Designing a nanobody against a bacterial DUF1330 protein

The target is a bacterial DUF1330 domain-containing protein, or possibly just one domain of it.

Target sequence: MPTLLIFHEVDDVEHWLKSPKREEVFGPLGITVRTFTDPAKSQRVGLIAEVPDLDAFQRVMASAEAAEAMKYDGVRPDTILMLVEP

The binder is a 116-residue nanobody (VHH), which starts as: EVQLVESGGGLVQPGRSLTLSCAASGFTFSDYTMGWYRQAPGKQRELVAAIFNVFTYYADSVKGRFTISRDNAKNSIYLQMNSLRPEDTALYYCAAKTLLRPGHYWGQGTQVTVSS

Structure prediction before any mutation:
């Protein structure tokens, strides 16, 4: 089962932390997510995600639901970096 | 190899509109965040608008005036710039960023000048 390491910036870290959107979008796919913040209190956040089905993940990320979630979360799309465990 | 070619820049009067285009090649367009950045003389390059799949993001200074769009069949993105102001004067760059690395690919830029 692939593990993803994801970094990006958000407009408001506390708003992002409280958001239900990650569970709403990813939960139905069996994806579990752990969240990390910058101890220097910048806008940078990190995630570790356990993704059972990468194809399903890619389809969801292309969906209008995911776009609305990213908008609600204040994600800055030009900052996204994603790494996959080999 | 990734190539980005901007066009559509020019001299326009304040309050007018302009459309920028960026033709992209050398990658699968849907796997990238595409965007427009601008740099005025003596200033740092700043993000103007970005698009990832159907998600669009705008800098506060252009929100409501500028619209980013893409055409996957033509491997192109566009920036519709309405209600242009002198402060929008800059060299505008098309950019592409893959999720898998921290760097951007950059075009050569197209100049937009808003002046009476």
């Amino acid at each position: 089962m692939p593990t993803l390491l994801i970094f990006h910036e958000v407009d408001d870290v506390e708003h992002w932390l409280k958001s239900p959107k990650r569970e709403e979008v990813f939960g139905p796919l069996g994806i579990t997510v752990r969240t990390f913040t910058d101890p220097a209190k910048s806008q940078r956040v990190g995630l570790i995600a356990e993704v059972p089905d990468l194809d399903a993940f890619q389809r969801v990320m292309a969906s209008a639901e995911a776009a609305e979630a990213m908008k609600y979360d204040g994600v800055r799309p030009d900052t996204i970096l994603m790494l996959v465990e080999p | 190899e990734v190539q980005l070619v901007e066009s559509g820049g020019g001299l326009v009067q304040p309050g007018r509109s302009l459309t920028l285009s960026c033709a992209a090649s050398g990658f699968t367009f849907s796997d990238y965040t595409m965007g427009w950045y601008r740099q005025a003389p003596g200033k740092q390059r700043e993000l103007v608008a970005a698009i990832f799949n159907v998600f669009t993001y705008y800098a506060d200074s252009v929100k409501g005036r500028f619209t980013i769009s893409r055409d996957n069949a033509k491997n192109s993105i566009y920036l519709q710039m309405n209600s242009l102001r002198p402060e929008d004067t800059a060299l505008y760059y098309c950019a592409a960023k893959t999720l898998l690395r921290p760097g951007h690919y950059w075009g050569q830029g197209t100049q937009v000048t808003v002046s009476s």

Numbering runs sequentially along each chain and follows no antibody scheme. The site on the target covers a mostly helical stretch from M61 to K71, a loop from G74 to I80, a strand from L81 to L83, and nearby D11.

In the starting design, the binder's CDR2 (F52, N53, F55, Y57) meets the helical stretch and the loop. Its CDR1 residue T33 and framework residues Y37 and L47 gather around target D78, while CDR3 (K97, L99) follows the loop into the strand. All structures and outcomes here are computed predictions, untested by experiment. Each mutant is built on and compared with the best design so far, which I call the reference.

1. Following K97I in CDR3, the complex shows severely impaired predicted binding. The lysine rests against target D78 and T79 and hydrogen bonds to the backbone of I80, whereas the mutant cannot be placed reliably on the target. Isoleucine is shorter and has no side-chain donor, so it probably cannot serve this polar stretch of loop.

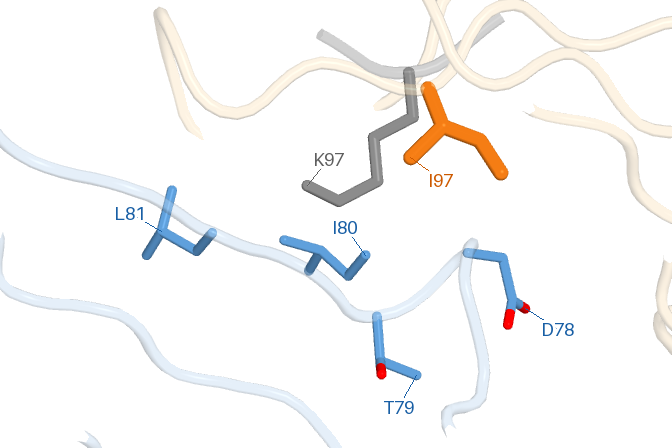
K97I overlaid on the reference pose, with the old side chain gray, the new one orange, and target D78, T79, I80 and L81 blue. These views use one predicted model apiece and draw its polar contacts as dashes; some don't hold up in repeat predictions, and the text doesn't count them.

2. With Y57R in CDR2, predicted affinity decreases relative to the reference. The tyrosine hydrogen bonds to target D11 and R76 and lies against R76 and P77. The mutant has no trustworthy pose, but losing the ring and bringing a positive charge toward R76 are both plausible costs.

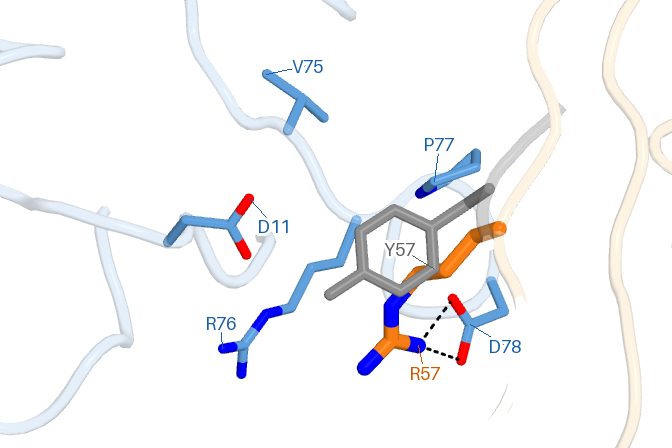
Y57R with target D11 and the loop from V75 to D78.

3. Honestly, the H104S mutant looks like a big step backward in the prediction. This CDR3 histidine only grazes target D78, yet with serine the binding mode becomes uncertain. The contacts do not explain so large a loss.

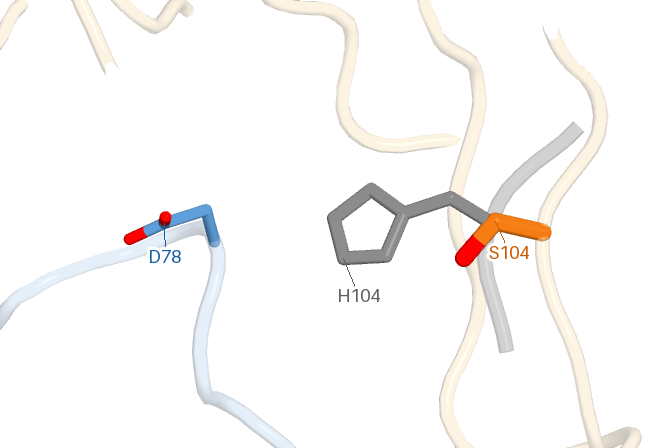
H104S overlaid on the reference pose, beside target D78.

4. With T33F in CDR1, the binder is predicted to fall far short of the reference. The threonine hydrogen bonds to the backbone of target P77 and fits against P77 and D78. No dependable pose emerges with phenylalanine, which lacks the hydroxyl and may be too bulky this close to the loop.

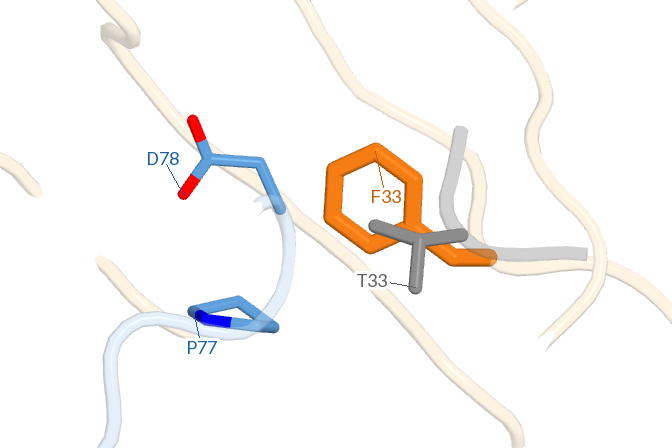
T33F beside target P77 and D78.

5. The next edit is H104G, and the result is expected to be a much looser binder than the reference. As with serine, a residue that hardly reaches target D78 is replaced and the pose becomes unreliable. The histidine might support the shape of CDR3, though that is a guess.

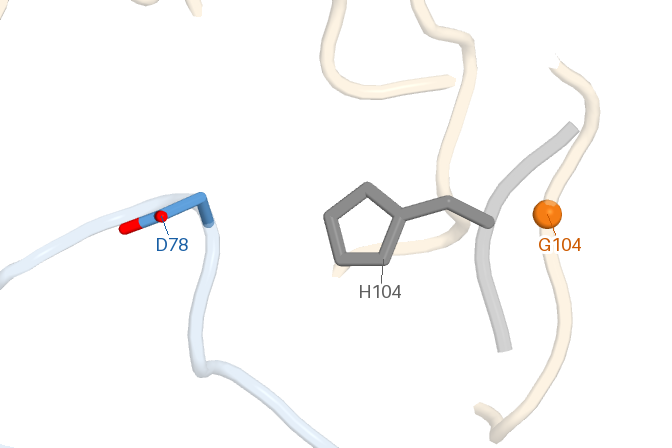
H104G superimposed on the reference pose, near target D78.

6. With N53W in CDR2, the modelled binder plausibly binds much worse. The asparagine hydrogen bonds to the backbone of target M61 and touches A62, while the mutant finds no convincing placement. A large indole is probably a poor substitute for a small amide against this helical surface.

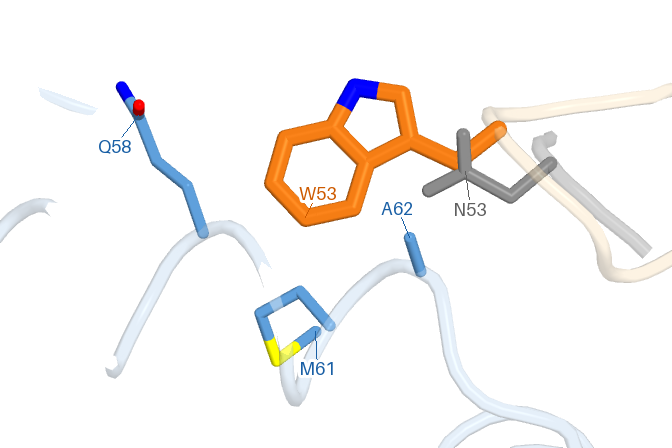
N53W with target Q58, M61 and A62.

7. Following Y57I, predicted binding is heavily impaired. Isoleucine cannot make the tyrosine's hydrogen bonds to target D11 and R76, and it offers no flat face to P77. The mutant has no reliable pose, which suggests that hydrophobicity alone is not enough here.

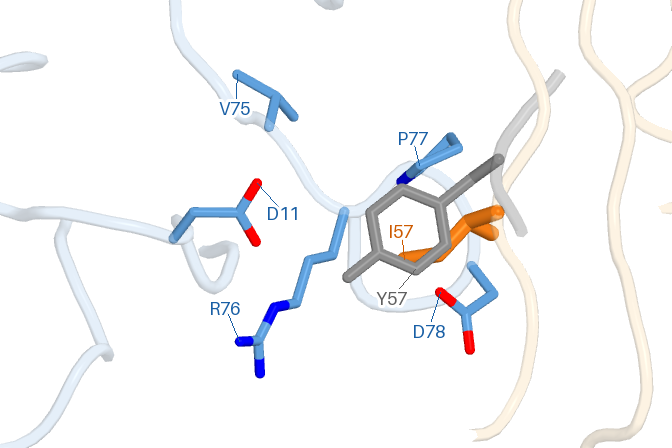
Y57I among target D11, V75, R76, P77 and D78.

8. With K97I and T98D together in CDR3, computed affinity drops sharply relative to the reference. Binder T98 only brushes target I80, while replacing K97 again removes the donor to the I80 backbone, and the pose is uncertain. K97I does badly alone, so all we learn about the aspartate is that it provides no rescue.

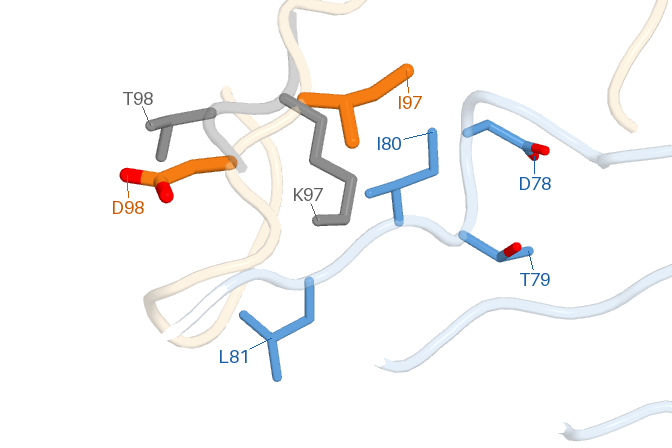
K97I and T98D overlaid on the reference pose, along target D78 to L81.

9. The T33N and F55L mutant looks like a major step backward in predicted binding. In the reference, T33 bonds to the backbone of target P77, and F55 nestles among target A67, M70, K71, V75 and P77. The mutant cannot be positioned with confidence. Leucine may underfill that pocket, or asparagine may miss the backbone bond, but the effects cannot be separated.

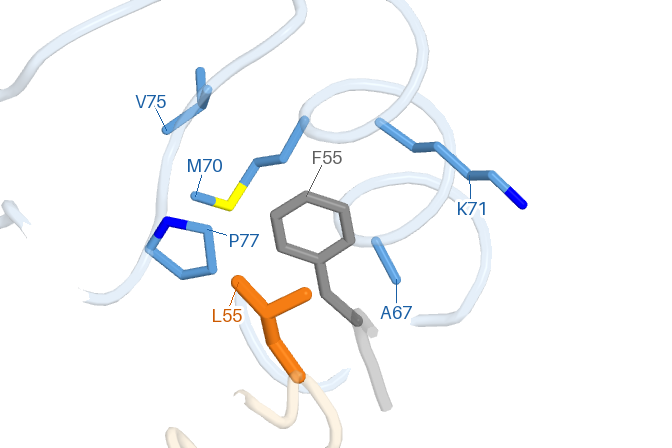
F55L among target A67, M70, K71, V75 and P77.

10. With T33W and L99W in place, the binder is predicted to underperform the reference badly. Binder L99 lies against target I80 and M82 and pairs with the M82 backbone, and T33 sits at target P77 and D78. No credible pose remains. Crowding at position 33 would fit the T33F result, although either tryptophan could contribute.

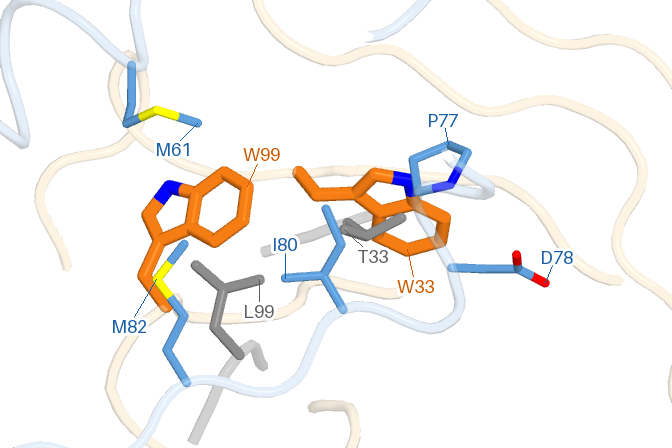
T33W and L99W with target M61, P77, D78, I80 and M82.

11. Here the edit is Y57Q, which gives a far looser binder in the prediction. Glutamine could in principle hydrogen bond to target D11 or R76 as tyrosine does, yet its complex is poorly defined. With arginine and isoleucine also losing ground, the aromatic ring against R76 and P77 seems to matter.

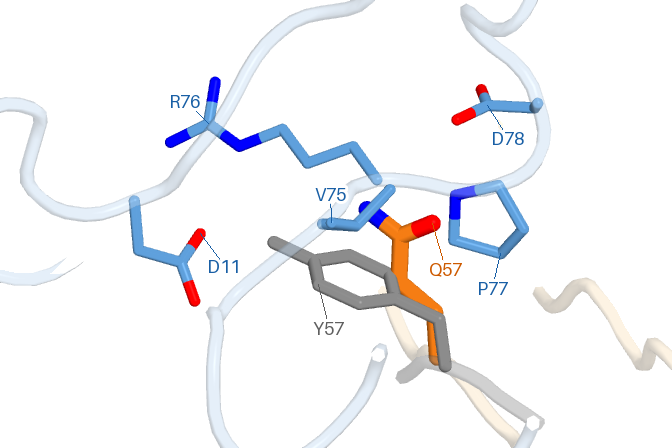
Y57Q facing target D11, R76 and P77.

12. With F52Y and F55Y in CDR2, the modelled binder plausibly binds much better. Y55 keeps the phenylalanine's contacts with target A67, M70, K71, V75 and P77 and adds hydrogen bonds to the backbones of M70 and V75. Y52 still meets target M70 and now reaches I80. Elsewhere, binder L47 gains contact with target R76, while Y57 loses its hydrogen bond to that arginine. The pocket around position 55 seems to suit a ring whose polar tip can satisfy backbone groups, though neither edit is tested alone. Both carry forward into the new reference.

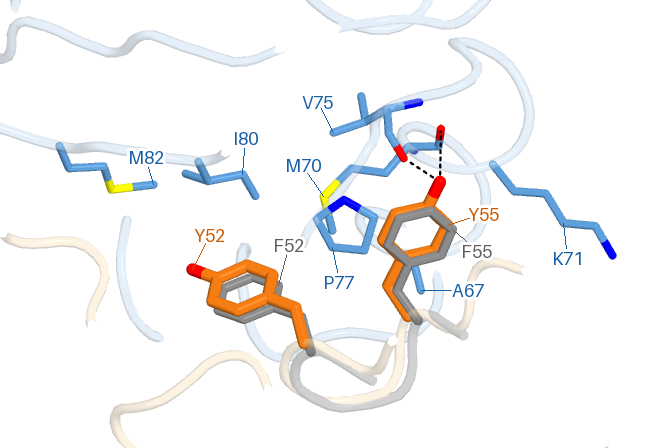
F52Y and F55Y with target A67, M70, K71, V75, P77 and I80.

13. Following Y57Q and L99W, the complex shows greatly impaired predicted binding. Q57 retains the hydrogen bond to target D11 and the contacts with R76 and P77, but loses the tyrosine's packing against D11 and V75. W99 makes the same contacts as leucine. Binder N53 also loses its bond to target M61, while L47 parts from target R76 and K97 from target T79. The earlier Y57Q result makes glutamine a suspect, without clearing the tryptophan.

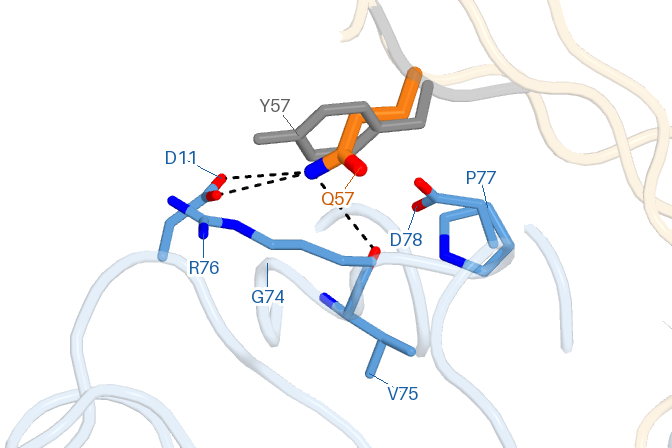
Y57Q with target D11 and the loop from G74 to D78.

14. With L99V in CDR3, predicted affinity increases relative to the reference. Valine keeps the contacts with target I80 and M82 and the main-chain hydrogen bond to M82, and binder Y52 gains contact with target P77. The unchanged contacts at position 99 explain little, but a beta-branched residue may favor the extended shape needed to pair with a strand. This mutant becomes the reference.

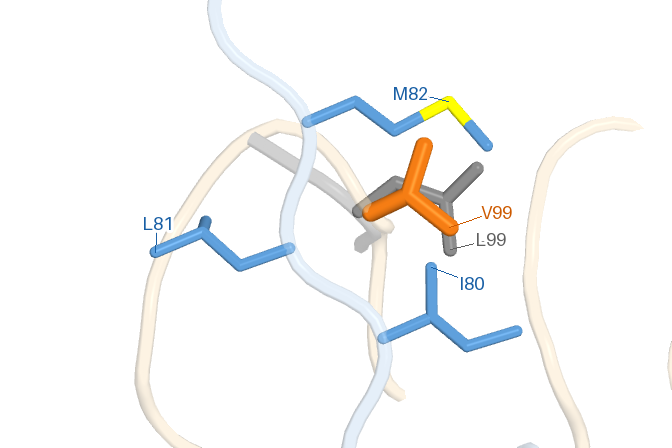
L99V alongside target I80, L81 and M82.

15. Honestly, the T98S and L100W mutant looks like an improvement in the prediction. Binder L100 only skims target L81, M82 and L83, whereas W100 settles against M82 and L83. Position 98 remains at the fringe of target I80. Binder Y52 gives up its contact with target P77, and V99 its packing against M82. A broad indole covering the hydrophobic strand is the likely explanation, but the serine's share is unknown. Both edits join the reference.

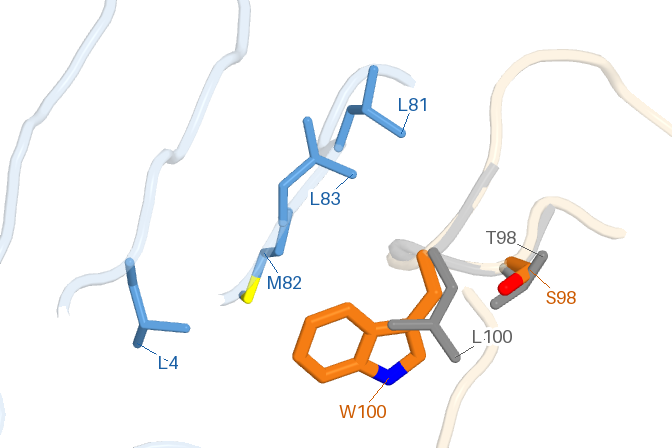
T98S and L100W with target L4, L81, M82 and L83.

16. With V99M and W100M in place, the binder is expected to underperform the reference. M99 keeps the backbone pairing and contacts both target I80 and M82, but M100 makes only glancing contact with L81 and M82. Binder A50 picks up target P77, and Y52 loses target I80. Thinner coverage of the strand may outweigh the gains, though neither methionine is isolated.

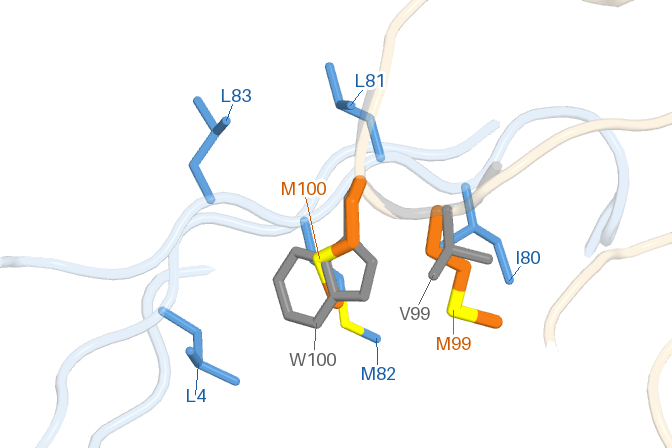
V99M and W100M with target L4 and I80 to L83.

17. The edits here are Y55T and Y57R, and the result is predicted to bind far more loosely than the reference. T55 bonds to the backbone of target A67 and touches P77, but gives up the rest of the pocket, including the bonds to M70 and V75. R57 loses target D11 and forms a salt bridge with D78, while sitting near the like charge of R76. Binder Y37 loses its hold on D78 and L47 its contact with R76, although A50 now meets D78 and V99 packs against M82. The new contacts apparently cannot offset the combined losses.

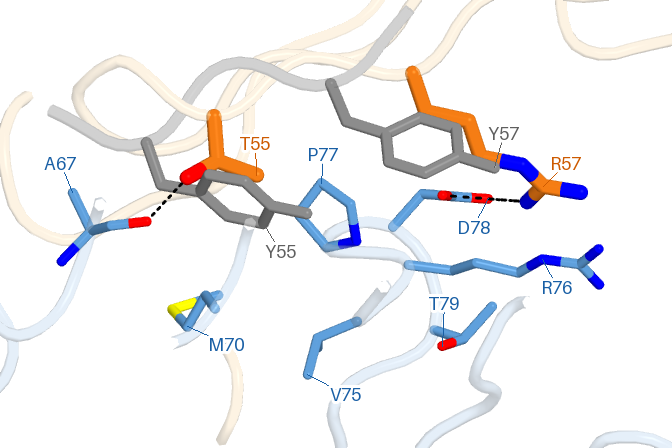
Y55T and Y57R with target A67, M70, V75, R76, P77 and D78.

The best design overall is mutant 15, which carries F52Y, F55Y, T98S, L99V and L100W. It is predicted to bind far better than the start, and its interface is modelled with confidence.

Final sequence: EVQLVESGGGLVQPGRSLTLSCAASGFTFSDYTMGWYRQAPGKQRELVAAIYNVYTYYADSVKGRFTISRDNAKNSIYLQMNSLRPEDTALYYCAAKSVWRPGHYWGQGTQVTVSS

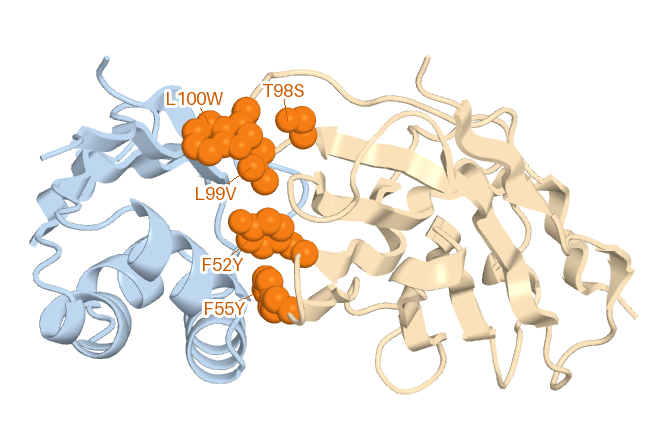
The final complex, with the target pale blue, the binder pale orange, and side chains that differ from the start as orange spheres.

So what does this target want? In CDR2, the predictions favor tyrosines. Binder Y55 fills the pocket between helix and loop and bonds to the backbones of target M70 and V75, while Y52, introduced with it, spans target M70 and I80. Y57 lays its ring along the loop and bonds to target D11.

Along the target's strand, they favor a compact valine at binder position 99, paired with the M82 backbone, and a broad tryptophan at 100, tested together with serine at 98. They also favor keeping the binder's polar T33, N53 and K97, which bond to the backbones of target P77, M61 and I80 respectively. Framework Y37 and L47 flank target D78, but neither is tested by an edit.

The predictions argue against large aromatics at binder positions 33 and 53, isoleucine at 97, and non-aromatic residues at 57. Smaller residues at 55 and larger ones at 99 also appear in poorer designs, though only alongside other edits. Finally, be wary of trimming binder H104: it has almost no contact with the target, yet both serine and glycine there sharply reduce predicted binding.